Designing a minibinder against the ribonuclease P protein

The target is the protein component of ribonuclease P from Sodaliphilus pleomorphus, or possibly one domain of it. Ribonuclease P is the enzyme that trims the 5′ ends of precursor tRNAs.

Target sequence: MENNRLYKREKLCSRTAIARTFDCGHSLMAYPLRAVYHMGPSRPEAPARFMITIPKKKIHTAVQRVALRRRTREAYRLNRQLLLPALEAAGRSLDVAFIYLAKDEVAPYAVIEEKMRDILTRIAQATHD

The starting binder is a helical protein of 81 residues: DLLDEAEDIIEELLDMLAEVDSDSELYREIDRALLRTFRLAIDIEDGLISEEEARRRIREARRRFRRLRREYRRVMRERRR

This is the structural model for those sequences.
Amino acid sequence: MENNRLYKREKLCSRTAIARTFDCGHSLMAYPLRAVYHMGPSRPEAPARFMITIPKKKIHTAVQRVALRRRTREAYRLNRQLLLPALEAAGRSLDVAFIYLAKDEVAPYAVIEEKMRDILTRIAQATHD
Amino acid sequence: DLLDEAEDIIEELLDMLAEVDSDSELYREIDRALLRTFRLAIDIEDGLISEEEARRRIREARRRFRRLRREYRRVMRERRR
Repeated sequence: MENNRLYKREKLCSRTAIARTFDCGHSLMAYPLRAVYHMGPSRPEAPARFMITIPKKKIHTAVQRVALRRRTREAYRLNRQLLLPALEAAGRSLDVAFIYLAKDEVAPYAVIEEKMRDILTRIAQATHD
Repeated sequence: DLLDEAEDIIEELLDMLAEVDSDSELYREIDRALLRTFRLAIDIEDGLISEEEARRRIREARRRFRRLRREYRRVMRERRR
């Protein structure tokens, strides 16, 4: 198992980068997740950056939003190897936002992981274009 | 609350998107508006823009939403025929 740590540089937090992702990016649905992503030039120190958004109207308590954020982050952390080799091979970088869409339902980890793996595989396939 | 307003627009756009043919131009237009409104909600929640700027962008999002809703209603009326 390679280093699965998530470093600060792997957070998608720049105002400009977030704007580019949402304004110019592509969208994938794997309910209860939606992914919005943008590919850019090679970025060896941070091949992929991610953020997670859980709308308050979908999940109204902070405790539940914290739990879902942790589950989604963990699912990404443990499965990003489905994506990272394809980015390296294509000489590309990725900025991605994961958006939780199930209203009043806190999805179990197994569901979030299944859909995360689907999203990462589909983004990896998109690097060939 | 400005975040509530942005999230209300998001929910309405999602409701329309669920009823529109995914191969249609209207679907693509609603989806683009949805993504821009998600960005707006993020900017508001994270405190990245002023209250005045947030209000301006909410007005823009509402104008886009109203235009799309008119087209959506037209499409839905034609389907009932």

The site spans a target helix carrying R15, I18, F22 and D23, strands carrying R34, V36 and M51, and loops carrying K56, K57, K58 and K103. Every structure and binding outcome here is computed, not measured. Each trial alters the current lead, meaning the best design so far, and its substitutions carry forward only if it takes the lead.

Trial 1. Q: Binder E11 rests against target K57 and forms a salt bridge with target K103. What does E11L do? A: Predicted affinity is far lower, and the binder can no longer be placed reliably. Leucine cannot pair with a lysine's charge, which probably makes it a poor fit beside these loops.

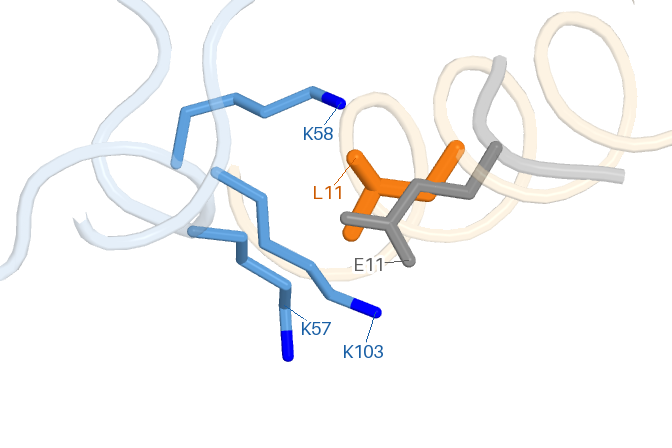
E11L beside target K57, K58 and K103, with the old side chain gray, the new one orange and target residues blue. The close-ups each come from a single predicted structure, whose polar contacts are dashed; some don't hold up in repeat predictions, and the text doesn't count them.

Trial 2. Q: Binder L35 lies against target F22 and V36, while binder E45 grazes target K56. What follows from L35E with E45W? A: The pair gives much lower predicted affinity and no dependable binding position. A carboxylate on a hydrophobic patch is a plausible cause, though the tryptophan may also contribute.

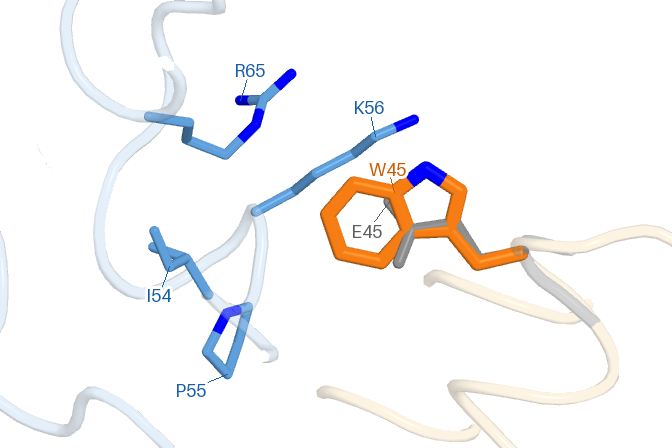
E45W, overlaid on the earlier design's pose, with target I54, P55, K56 and R65.

Trial 3. Q: Binder L14 only brushes target K58 and L101. How does L14E fare? A: Predicted affinity is far higher, and this becomes the current lead. E14 forms a salt bridge with target K58, while binder L35 and I42 gain contacts with target R34 and T53, respectively. Trading a marginal hydrophobic contact for a charge pair likely explains the gain.

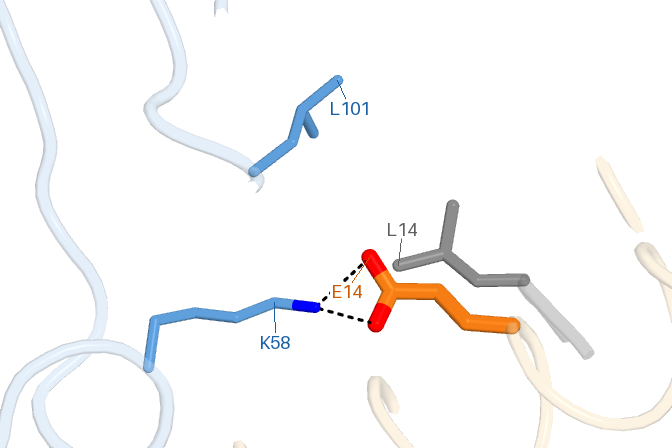
L14E with target K58 and L101.

Trial 4. Q: Binder E7 lies along target P55, K56 and K57, hydrogen bonding to the backbone of both lysines, and binder L35 touches target F22 and R34. What about E7D with L35V? A: Predicted affinity falls far lower, and the binder's placement becomes uncertain. Both side chains are shorter, so either may fail to reach its partners.

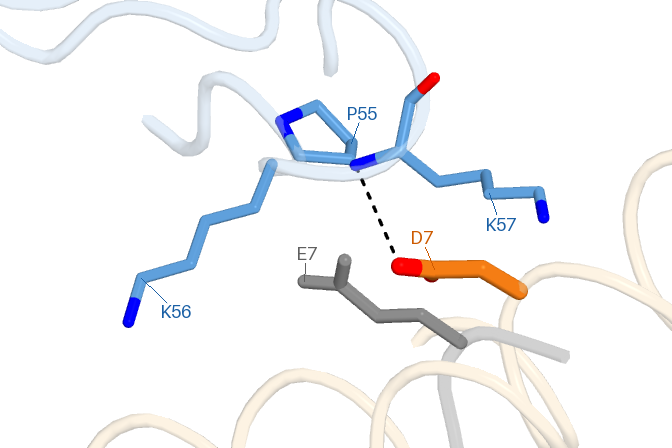
E7D with target P55, K56 and K57.

Trial 5. Q: Binder F38 contacts target F22 and I99, binder D46 has no steady partner, and binder L48 leans on target R15. What do F38T, D46R and L48W do? A: Predicted affinity is higher, so all three enter the current lead. W48 covers target R15 and I18 and makes a backbone hydrogen bond to R15. T38 keeps only target F22, R46 skims target C13, I18 and M51, and binder E7 lets go of target P55 and K56. Broader packing at position 48 may help, but no substitution is tested alone here.

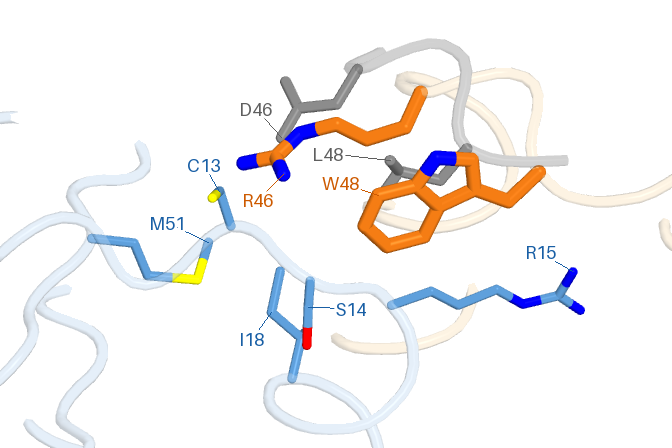
L48W and D46R with target C13, S14, R15, I18 and M51.

Trial 6. Q: Binder E11 pairs with target K103, binder T38 touches target F22, and binder W48 covers target R15 and I18. What happens with E11D, T38L and W48V? A: The variant has far lower predicted affinity. D11 pairs with target K58 instead, L38 reaches target F22 and I99, and V48 loses target I18. Binder R39 and R57 also sit near the like-charged target R15. The shorter side chains at 11 and 48 are reasonable suspects.

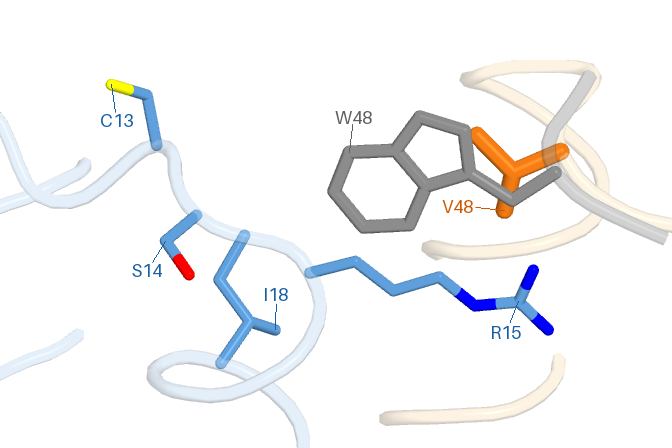
W48V with target C13, S14, R15 and I18.

Trial 7. Q: Starting again from binder E11 on target K103 and binder T38 on target F22, what do E11S and T38P bring? A: They bring much lower predicted affinity. S11 loses the salt bridge and barely reaches target K58. P38 still touches F22, but proline tends to disrupt helices, so either change could be responsible.

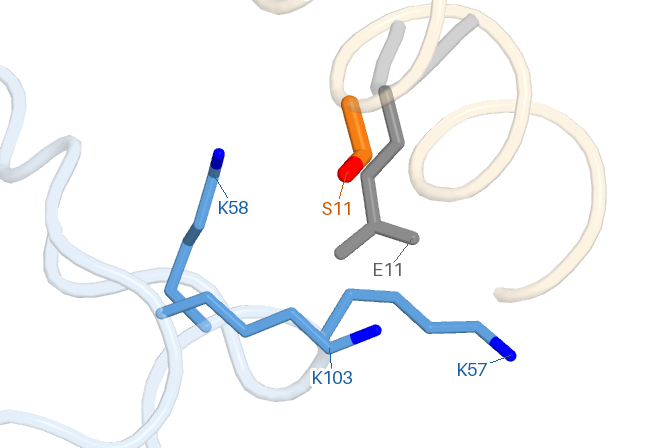
E11S with target K57, K58 and K103.

Trial 8. Q: Binder D31 forms a salt bridge with target R34, and binder E52 has no lasting target contact. What is the effect of D31N with E52R? A: Predicted affinity is about the same, and the current lead stays. N31 only brushes target S27 and R34, and R52 finds no partner, suggesting that this salt bridge is dispensable.

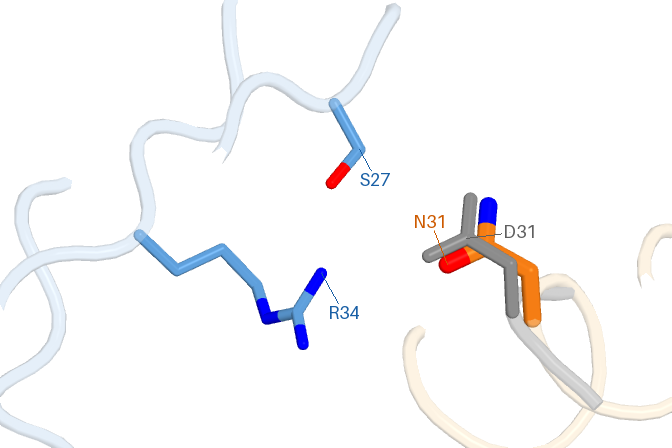
D31N with target S27 and R34.

Trial 9. Q: Binder L17 grazes target M29, while binder E53 and F65 sit off the interface. How do L17A, E53R and F65A fare? A: Predicted affinity hardly moves. None of the new residues holds a target contact, so these positions probably add little to the interface.

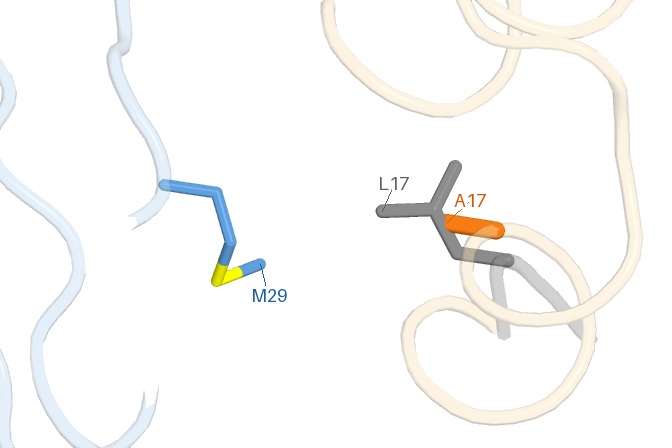
L17A with target M29.

Trial 10. Q: Binder D31 pairs with target R34, binder L35 touches target F22 and V36, and binder M76 has no partner. What about D31N, L35M and M76I? A: Predicted affinity is essentially unchanged. N31 again gives up the salt bridge, and I76 stays clear. M35 keeps leucine's contacts and adds target G25, so a long, flexible side chain seems acceptable there.

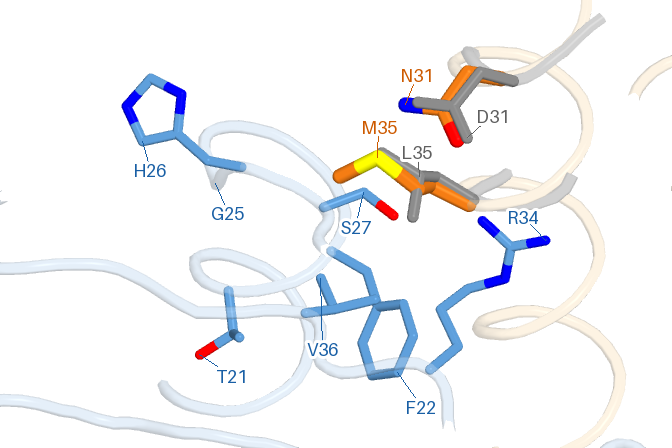
L35M and D31N with target T21, F22, G25, H26, S27, R34 and V36.

Trial 11. Q: Binder W48 lies across target R15 and I18. What does W48M do? A: It leaves predicted affinity about level. Methionine retains both contacts and the backbone hydrogen bond to R15, which suggests that reach matters more here than an aromatic ring.

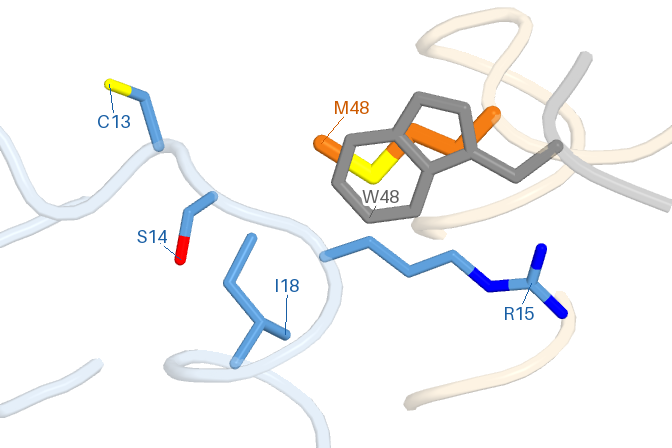
W48M with target C13, S14, R15 and I18.

Trial 12. Q: Binder L35 sits on target F22 and V36, and binder D43 makes no steady contact. What comes of L35K with D43F? A: Higher predicted affinity makes this the current lead. K35 keeps both contacts and hydrogen bonds to the backbone of target G25, while F43 settles against target R15. Lysine's carbon chain can stand in for leucine, and aromatic rings sit well on arginine, so either substitution or both may help.

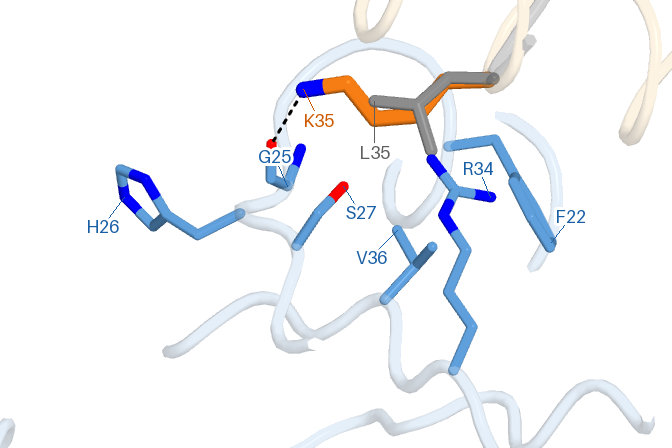
L35K with target F22, G25, H26, S27, R34 and V36.

Trial 13. Q: Binder D4 forms a salt bridge with target K57, while binder I10 and R79 lack partners. What do D4G, I10E and R79Q change? A: Predicted affinity stays much the same. G4 loses the bridge, E10 lightly touches target P55 and I99, and Q79 remains free. Neighboring binder acids may be enough to satisfy K57.

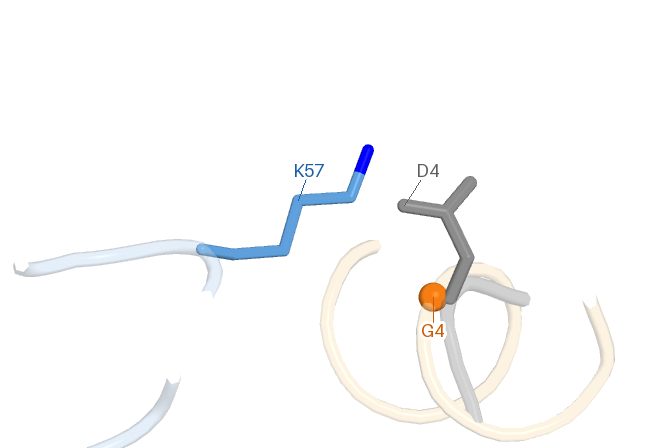
D4G with target K57.

Trial 14. Q: Binder E29, R79 and R80 make no lasting contact with the target. How do E29R, R79Q and R80N fare? A: There is no real shift in predicted affinity. The replacements also stay off the target, which likely explains why.

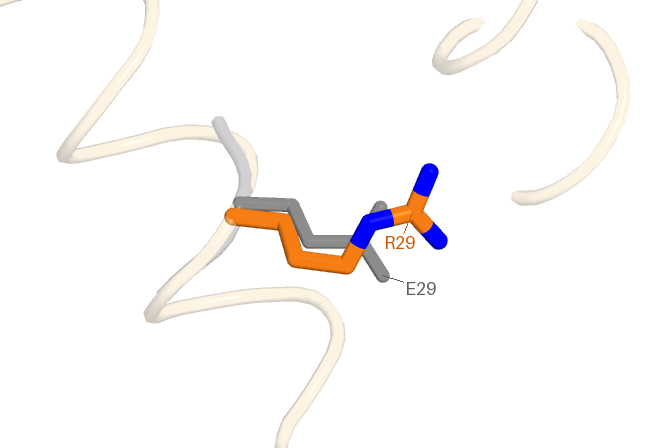
E29R, with no target residue close enough to draw.

Trial 15. Q: Binder I10, E12 and L26 have no steady target partners. What happens with I10E, E12Q and L26A? A: Predicted affinity holds steady. Only E10 engages, forming a salt bridge with target R34 as binder D31 loses its own. One charge pair may simply replace another.

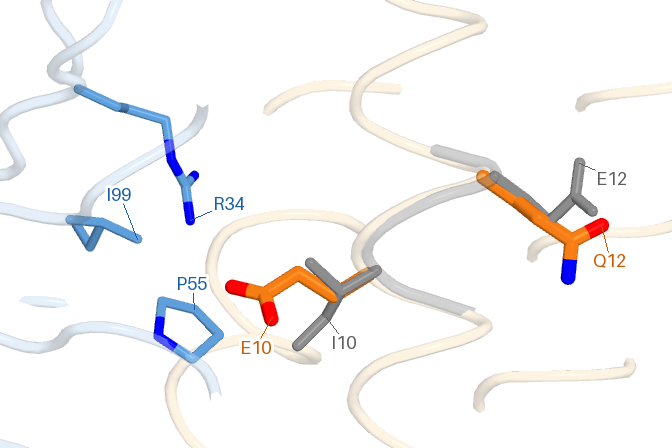
I10E and E12Q with target R34, P55 and I99.

Trial 16. Q: With binder D4 paired to target K57 and binder E12 unengaged, what do D4G and E12Q do? A: Predicted affinity is comparable to the current lead's. G4 scarcely touches K57 and Q12 makes no steady contact, again suggesting that the D4 bridge is optional.

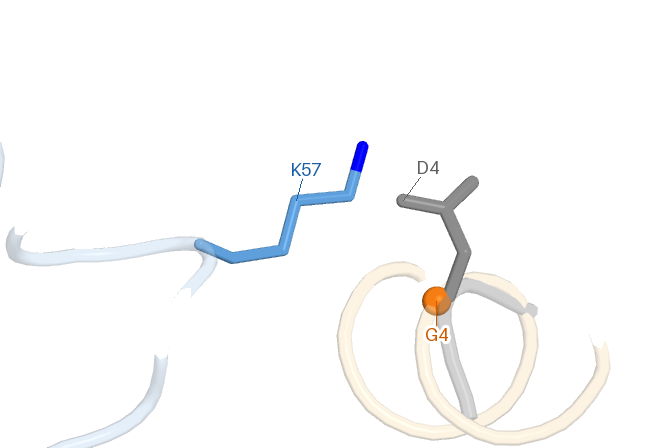
D4G beside target K57.

Trial 17. Q: Binder E7 hydrogen bonds to the backbone of target K57, and binder K35 to that of target G25. Binder R39 lies on target A19 and F22 and pairs with target D23. What follows from E7Y, K35V and R39V? A: Predicted affinity is far lower. Y7 touches target P55 and K57, and both valines touch target F22, but the hydrogen bonds and salt bridge are gone. Packing alone apparently cannot replace them, though the individual costs are unknown.

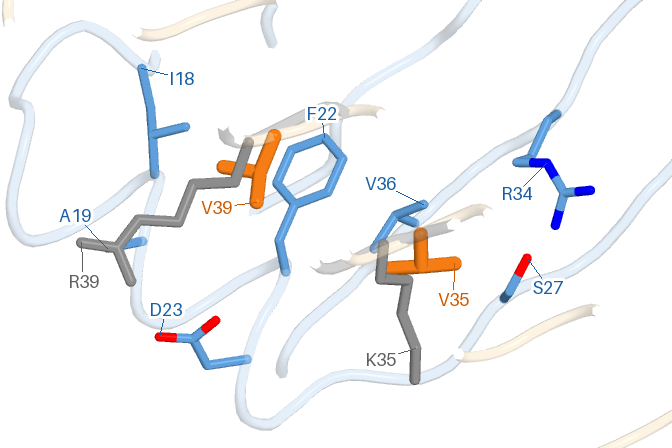
K35V and R39V with target I18, A19, F22, D23, S27, R34 and V36.

Trial 18. Q: Binder D4 pairs with target K57, binder D31 bonds to target S27 and R34, and binder L34 rests on that same arginine. What about D4E, D31E and L34A? A: The result is much lower predicted affinity. E31 keeps its bonds, but E4 and A34 lose contact. Binder E14 switches from target K58 to R34, and binder K35 leaves target F22. This wider rearrangement may be the cause, but it cannot be assigned to one substitution.

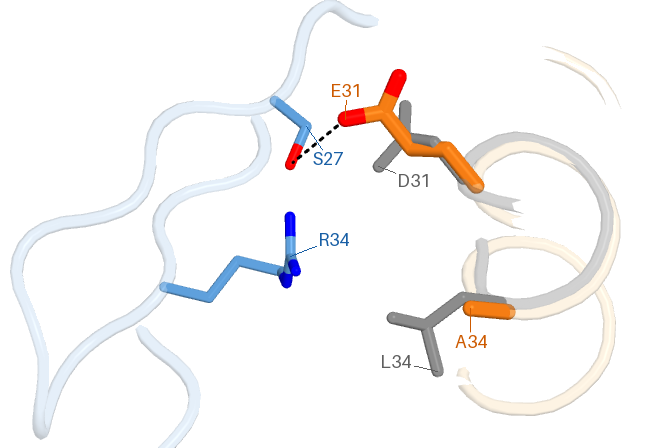
D31E and L34A with target S27 and R34.

The best design overall comes from trial 12 and carries L14E, L35K, F38T, D43F, D46R and L48W. Its predicted affinity is far higher than the starting binder's, and its interface is modelled with confidence.

Final sequence: DLLDEAEDIIEELEDMLAEVDSDSELYREIDRALKRTTRLAIFIERGWISEEEARRRIREARRRFRRLRREYRRVMRERRR

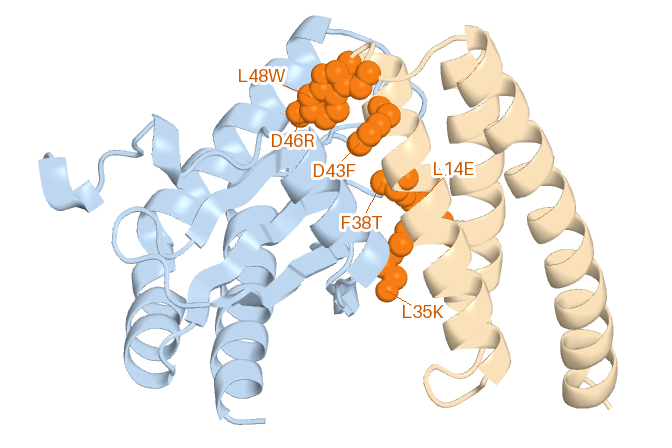
The final complex, with the target pale blue, the binder pale orange and side chains that differ from the start as orange spheres.

The predictions favor an acidic first helix facing the target's lysine loops. The clearest evidence is for glutamates at binder positions 11 and 14, pairing with target K103 and K58. Binder E7, which reaches the backbone of target K57, also looks worth keeping, although it is never changed alone.

Along the second helix and following loop, the predictions favor packing combined with polar bonds. Binder position 35 suits leucine, methionine or lysine over target F22 and V36. Binder T38, R39 and I42 also gather around F22, with R39 pairing to target D23. Near target R15 and I18, the favored designs have phenylalanine at binder position 43 and a large hydrophobic residue at 48, where methionine does about as well as tryptophan.

The salt bridges from binder D4 and D31 appear optional. The predictions argue against removing the charge at binder position 11 and, less directly because these changes come in groups, against shortening the glutamates at 7 and 11, placing an acid at 35 or proline at 38, using valine at 35, 39 or 48, or drawing E14 away from target K58.